# A minibinder for L-dopachrome isomerase

The target is L-dopachrome isomerase from a Lentisphaerota bacterium.

Target sequence: MPLMRVETTADVPEKKRASLVMKLSQILAKVTHKPEQYCMVLLVRGAAGTMAGREMPVAYVDVRGIGGFTPEVNAELSRQVAGELCKELGLHEEGVYLTFTDVPGTNWGWKGRTFA

Starting binder sequence: QSQEEIEEEMEELVEEVRRLLRRIDREAQDELYQELVKELYMVLRILEADPNEENVEELKELIEFLRELLERVRRENRERRRRNRRQ

A model of the two together, with the target as the first chain:
Amino acid sequence: MPLMRVETTADVPEKKRASLVMKLSQILAKVTHKPEQYCMVLLVRGAAGTMAGREMPVAYVDVRGIGGFTPEVNAELSRQVAGELCKELGLHEEGVYLTFTDVPGTNWGWKGRTFA
Amino acid sequence: QSQEEIEEEMEELVEEVRRLLRRIDREAQDELYQELVKELYMVLRILEADPNEENVEELKELIEFLRELLERVRRENRERRRRNRRQ
């Protein structure tokens, strides 16, 4: 049950939004070995942002799911997702943060229930 | 009547998912697959709680995924055994 939310200062053209979130979903499923049918990716563009006390192009990636975020998975997700964002959005690697959060099943809602 | 057919199909699909999950859990050597099995048992519990056509289709898709995953687990085990014999 992985969720990836990308917030960025970059302006992302509408056609590029679809291809980007589809690629990120494929990366998420492939690296975690989770079924892509349960992967969700959200892209939020046009944020205001700073890094090192200065306005610059940035992105934050919030990755959450029910288990499977080992150090090895997290490192590979960081490499592939940051690489894709830098390539497609013109970001520098120092302007991309990622966090990885394991969520207990009881704290994850889906289909009107939780994974308790 | 149609609901009864859905419930009967659901029971069959749920049992197939459980069978595949048990095989993967038993055969997988990688902790990542074992954690995935735990997660997918949670998914199965949610789907079986609401017998409906949408959940039947989701179970069929999950079965396809699990069959591919089991094949991957078995290939990785064979390669591991070959490496161990050469040493």
């Amino acid at each position: 049950m992985p969720l990836m939310r990308v917030e960025t200062t970059a302006d992302v053209p509408e056609k590029k939004r679809a291809s980007l979130v589809m690629k990120l979903s494929q990366i998420l499923a492939k690296v975690t070995h989770k079924p892509e049918q349960y992967c969700m990716v959200l892209l939020v563009r046009g944020a205001a942002g700073t890094m090192a006390g200065r306005e610059m192009p940035v992105a934050y990636v919030d990755v959450r799911g029910i288990g499977g975020f080992t150090p090895e998975v997290n490192a590979e997700l960081s490499r592939q997702v940051a690489g894709e964002l830098c390539k497609e959005l013109g970001l520098h690697e120092e302007g991309v943060y990622l966090t990885f959060t394991d969520v207990p099943g009881t704290n994850w809602g889906w289909k009107g229930r939780t994974f308790a | 009547q149609s609901q009864e057919e859905i419930e009967e199909e659901m029971e069959e699909l749920v049992e197939e998912v459980r069978r595949l999950l048990r095989r993967i859990d038993r055969e997988a050597q990688d902790e990542l697959y074992q954690e995935l099995v735990k997660e997918l048992y949670m998914v199965l519990r949610i789907l079986e709680a609401d017998p409906n056509e949408e959940n039947v289709e989701e179970l069929k898709e999950l079965i396809e995924f699990l069959r591919e995953l089991l094949e991957r687990v078995r290939r990785e085990n064979r390669e591991r055994r070959r490496r161990n014999r050469r040493q």

All structures and binding effects described here are predicted by computation, not measured in a laboratory.

## Position 31 on the second helix

The first design changes the binder's Glu31 to Arg, which is predicted to leave binding essentially unchanged. Neither side chain makes a lasting contact with the target, so the reversed charge probably has no partner to attract or repel. The starting binder remains the parent, the best design so far and the one that receives the next edit.

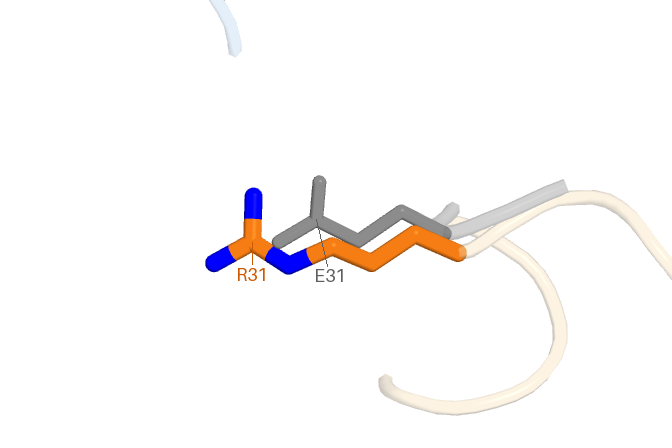
Glu31 to Arg, with no target residue near enough to draw; close-ups show the old side chain in gray, the new one in orange and target residues in blue. Throughout, dashed lines are the polar contacts of just the one model drawn; the description keeps to bonds found in a majority of the models.

## The third helix, facing target Gln37 and His33

Changing Glu58 to Asp is predicted to boost binding. Glu58 forms a salt bridge with the target's Lys111. Asp, one methylene shorter, gives up that bridge, and its backbone hydrogen bonds to target Gln37. The binder's Leu40 also comes to rest against target Tyr38. The shorter side chain may let the helix settle into a better fit, worth more than the lost ion pair. This design becomes the parent.

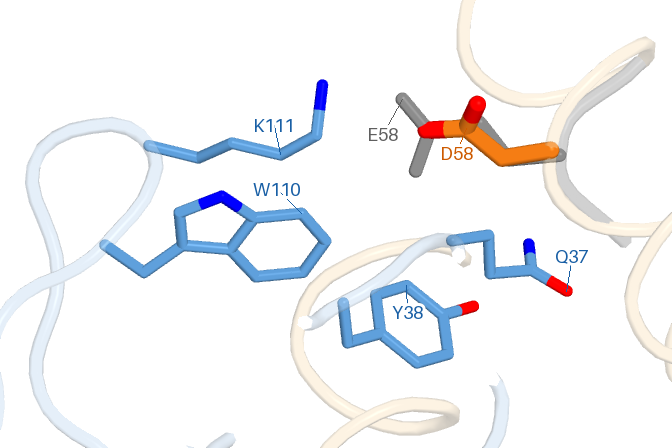
Glu58 to Asp, with target Gln37, Tyr38, Trp110 and Lys111.

The next design combines Glu31 to Arg, Lys38 to Ala and Phe65 to His, and predicted binding holds level. Binder positions 31 and 38 have no persistent contact before or after. Phe65 lies against target Lys34 and Pro35, whereas His65 keeps Pro35 and hydrogen bonds to the backbone of target His33. Nearby, the binder's Glu35 gains a hydrogen bond to the backbone of target Gly68, Leu36 meets His33, and Arg72 trades its hydrogen bond to His33 for simple contact. These exchanges appear to balance, and the parent is kept.

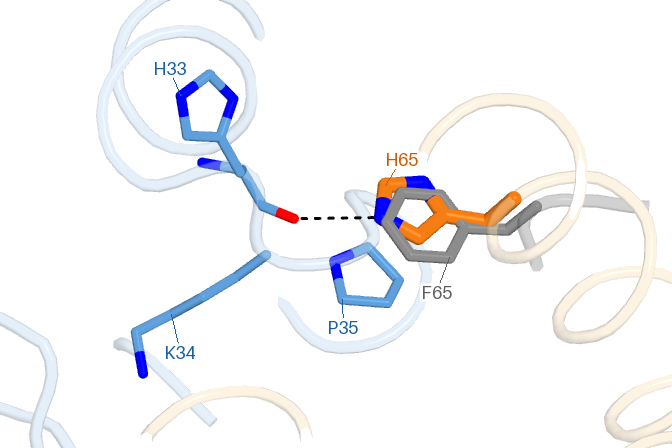
Phe65 to His, with target His33, Lys34 and Pro35.

Made alone, Phe65 to His has no appreciable effect on predicted binding. The imidazole again stays against target Pro35 and bonds to the backbone of His33, while the binder's Leu36 and Arg72 lean on His33 and its Leu40 loses target Tyr38. A smaller, polar ring seems able to repay with a hydrogen bond what it surrenders in nonpolar surface. The edit is not retained.

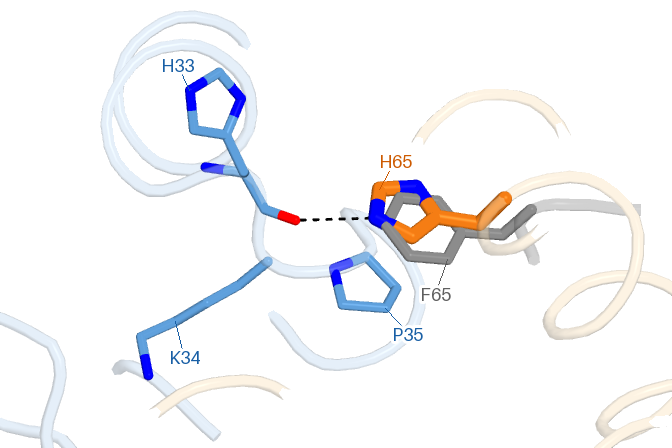
Phe65 to His as a single edit, beside target His33, Lys34 and Pro35.

## Along the second helix, from target His33 to Trp110

Together, Leu36 to Ala, Leu47 to Gln and Glu61 to Asn are predicted to diminish binding sharply. Leu36 rests on target Lys34, but Ala only grazes His33. Leu47 covers target Trp110 and Lys111; Gln keeps Trp110 and hydrogen bonds to Lys111. Asn61 scarcely reaches target Gln37, which the longer Glu touches. The binder's Glu39 also shifts from target Ile66 toward Met1 and Lys34, and Val43 loses Met1. Thinner packing in several places is a plausible cause, though no one edit can be blamed. All are discarded.

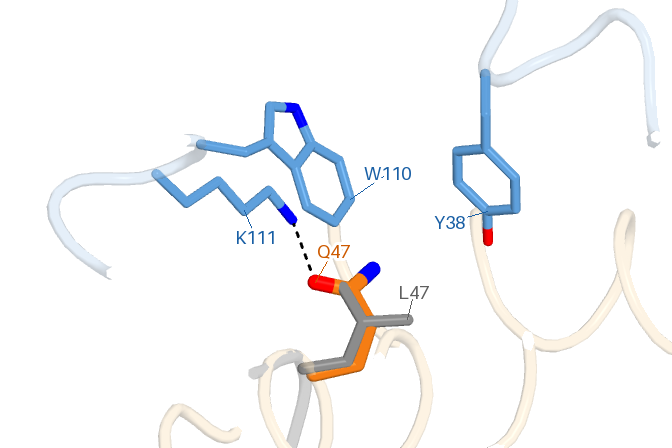
Leu47 to Gln, with target Tyr38, Trp110 and Lys111.

A design with Leu32 to Ile, Arg45 to Trp and Asp58 to Gln is expected to bind less well than the parent. Leu32 spans target His33, Gly68 and Val73, while the differently branched Ile reaches only His33. Position 45 stays peripheral, brushing target Ala116 as Arg and Arg113 and Thr114 as Trp. Gln58 preserves the backbone hydrogen bond to target Gln37, bonds to Tyr38 and touches Trp110, but the binder's Leu40 loses Tyr38. That contact is also absent with Glu58, hinting that a longer side chain here disturbs the neighboring fit. The parent stands.

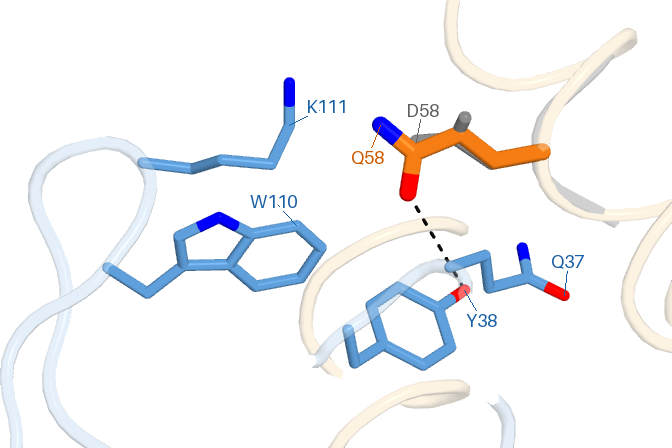
Asp58 to Gln, with target Gln37, Tyr38, Trp110 and Lys111.

Combining Leu32 to Met, Leu47 to Gln and Leu62 to Val also lowers predicted binding. Met32 retains target His33 but lets go of Gly68 and Val73. Gln47 again touches target Trp110 and bonds to Lys111. Val62 meets target Tyr38 but lacks the hydrogen bond from Leu62's backbone to Gln37, and the binder's Glu61 loses Gln37 too. New contacts from binder Glu39 to target Met1 and from Arg72 to His33 apparently do not compensate. Gln47 now features in two weaker designs, suggesting that leucine better suits the indole of Trp110, although the edit is never isolated. Nothing is carried forward.

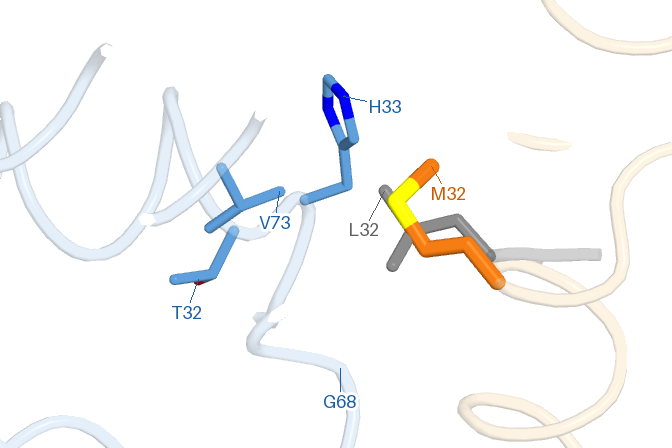
Leu32 to Met, with target Thr32, His33, Gly68 and Val73.

The edits Glu39 to Tyr, Met42 to Asn and Ala49 to Leu are jointly predicted to diminish binding. Glu39 hydrogen bonds to the backbone of target Met1, touches Ile66 and forms a salt bridge with Lys34. Tyr keeps all these neighbors but, being neutral, cannot supply the bridge. Asn42 still meets target Phe115, with less nonpolar surface than Met offers. Leu49 reaches target Arg113 more fully than Ala, yet the binder's Ile46 loses Arg113. Its Leu40 also loses target Tyr38, and Leu36 replaces Tyr33 against His33. The missing charge pair and the more polar neighbor for Phe115 may both contribute. The parent is unchanged.

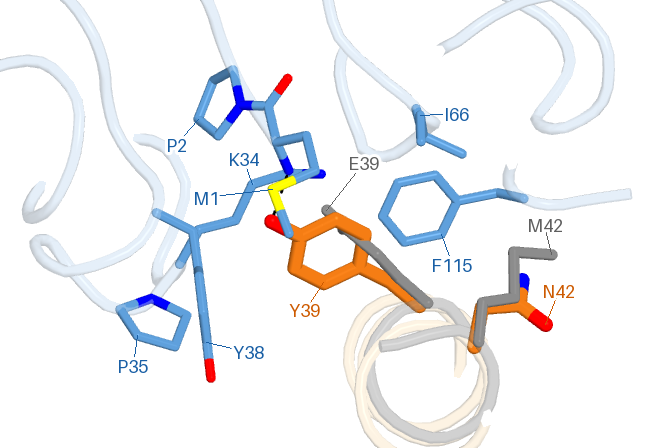
Glu39 to Tyr and Met42 to Asn, with target residues including Met1, Lys34, Ile66 and Phe115.

Glu31 to Arg returns as a lone edit, now alongside Asp58, and predicted binding stays much the same. As before, neither residue holds a contact with the target, and the parent keeps Glu31.

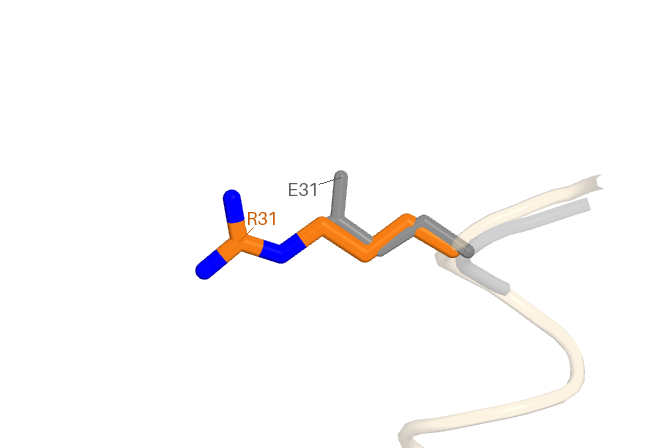
Glu31 to Arg, with no target residue within drawing distance.

## The faces opposite target Pro35 and Phe115

With Leu40 to Gln, predicted binding drops steeply. Leu40 lies against target Pro35 and Tyr38, and Gln keeps only Pro35. At target His33, the binder's Leu36 takes over from Tyr33. Because this edit is made alone, the loss belongs to position 40. A likely reason is that an amide set against proline and tyrosine rings sheds water without gaining a hydrogen bond, while leucine needs no such partner. Leu40 stays.

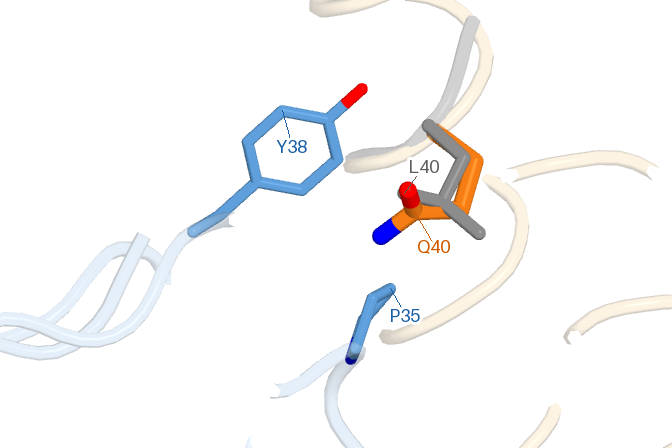
Leu40 to Gln, with target Pro35 and Tyr38.

Ile46 to Arg, Leu47 to Lys and Phe65 to Trp together are predicted to diminish binding severely. The binder can no longer be placed reliably, so the new contacts are unknown. In the parent, Ile46 nestles among target Trp110, Lys111, Arg113 and Phe115, with Leu47 beside it on Trp110 and Lys111. Positive charges here would replace hydrophobic cover and could repel Lys111 and Arg113. Trp65 might also crowd target Lys34 and Pro35. The design is dropped.

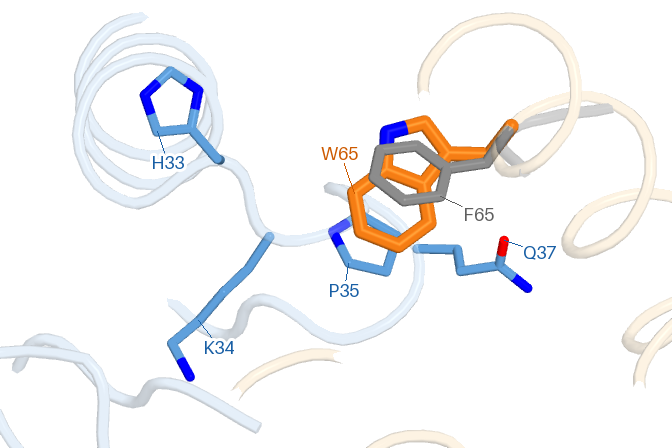
Phe65 to Trp, with the variant overlaid on the parent's pose near target His33, Lys34, Pro35 and Gln37.

A large fall in predicted binding follows Leu40 to Phe, Arg45 to Lys and Leu62 to Met. Phe40 touches target Pro35 but not Tyr38, which Met62 now meets while giving up the backbone hydrogen bond to Gln37. Lys45, like Arg, only skims target Ala116. The binder's Met42 gains target Ile66, and Leu36 again replaces Tyr33 at His33. Considered with Gln40, this suggests that position 40 needs leucine's shape as well as its hydrophobicity, though Met62 may share the responsibility. The parent is retained.

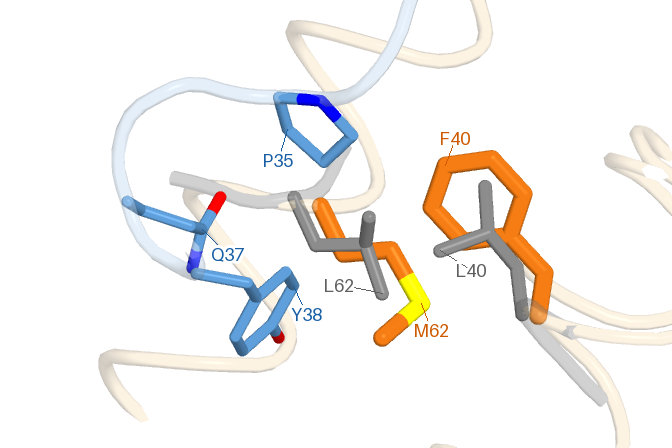
Leu40 to Phe and Leu62 to Met, with target Pro35, Gln37 and Tyr38.

The design carrying Arg45 to Phe, Ile46 to Tyr and Phe65 to Gly is expected to bind far more weakly. No dependable arrangement of the complex emerges, so explanations rest on the parent's contacts. Tyr46 may be too bulky for the space between target Trp110 and Phe115. Gly65 removes the ring that covers target Lys34 and Pro35 and may loosen its helix. Position 45 has little contact to lose. These edits are set aside.

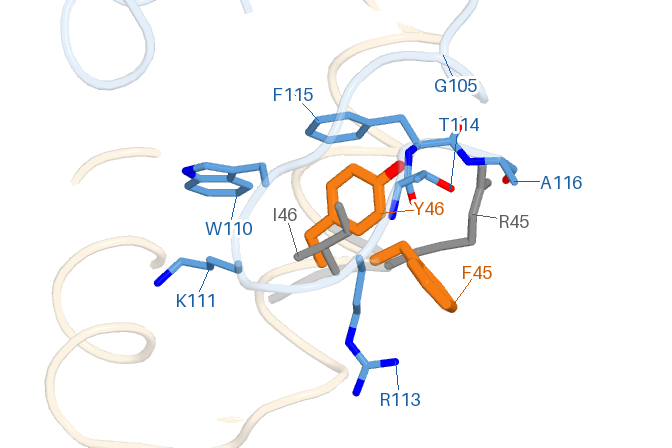
Ile46 to Tyr and Arg45 to Phe, with the variant overlaid on the parent's pose near target Trp110, Lys111, Arg113, Phe115 and Ala116.

## The edges near target Lys111 and His33

Changing Asn55 to Glu is predicted to diminish binding greatly. Asn55 hydrogen bonds to target Lys111, and Glu might seem a natural salt bridge partner for that lysine. Instead the binder adopts a different pose, in which Glu55 touches target Gln37 and Tyr38 and hydrogen bonds to Tyr38. The contacts do not explain the move, but the short, neutral amide appears to help maintain the parent's placement. Asn55 is kept.

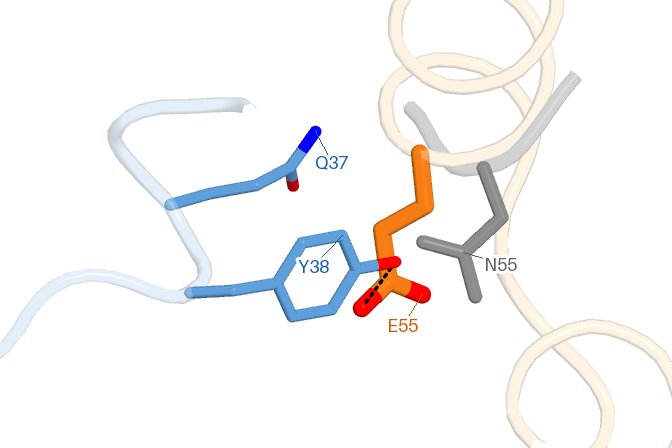
Asn55 to Glu, with the parent binder overlaid on the new pose beside target Gln37 and Tyr38.

Leu32 to Gln, Phe65 to His and Arg72 to Thr are together predicted to boost binding. Gln32 keeps target Val73 and releases His33 and Gly68. Thr72 is only just within reach of His33, to which Arg72 hydrogen bonds in the parent. Other binder residues step in: Tyr33 hydrogen bonds to target His33, Leu36 rests against it, and Glu35 meets Gly68. His65 again touches target Pro35 and bonds to the backbone of His33. Since His65 alone makes no difference, the gain presumably needs one or both of the other edits, perhaps because they free His33 for new partners. This design becomes the parent.

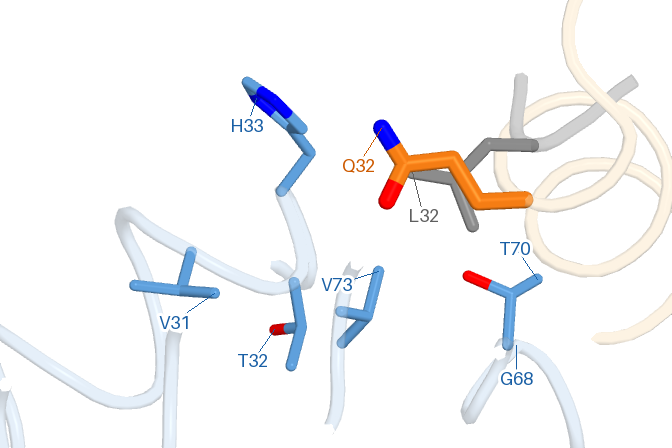
Leu32 to Gln, with target residues including His33, Gly68, Thr70 and Val73.

On this parent, Glu76 to Gln leaves predicted binding about where it is. Neither residue engages the target consistently, so removing the charge probably matters little. The edit is not adopted.

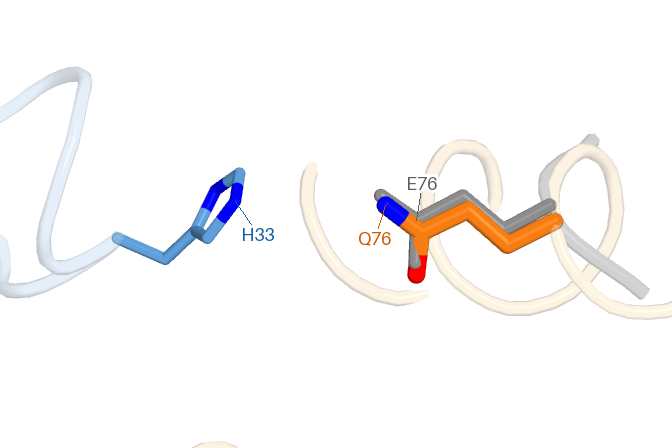
Glu76 to Gln, with target His33.

## The interface as a whole

The best design overall carries Leu32 to Gln, Glu58 to Asp, Phe65 to His and Arg72 to Thr. It is predicted to bind better than the starting binder, and its interface is modelled with confidence.

Final binder sequence: QSQEEIEEEMEELVEEVRRLLRRIDREAQDEQYQELVKELYMVLRILEADPNEENVEDLKELIEHLRELLETVRRENRERRRRNRRQ

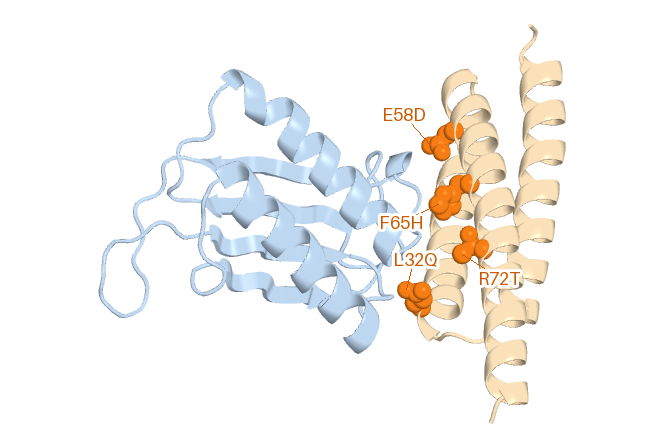
The final complex, with the target in pale blue, the binder in pale orange and side chains that differ from the start as orange spheres.

The predictions favor an aliphatic face on the binder's second helix. Leu36 meets target His33 and Lys34, Leu40 meets Pro35, and Met42, Val43, Ile46 and Leu47 cover the region around Tyr38, Trp110 and Phe115. The evidence is firmest for Leu40, where a polar edit alone is very costly. Designs with aromatic rings at 40 or 46, positive charges at 46 and 47, or alanine at 36 are also disfavored, although each includes other edits.

Around this face, the predictions favor well-placed polar groups: Glu39 for target Met1 and Lys34, Asn55 rather than Glu for Lys111, and the short Asp58, which in the final model hydrogen bonds to Gln37 and Tyr38. Position 65 accepts either a Phe or a His ring against target Pro35. The favored surroundings for target His33 combine binder Tyr33, Leu36 and His65 with Gln32 and Thr72, while the charge edits at binder positions 31 and 76 offer no predicted benefit.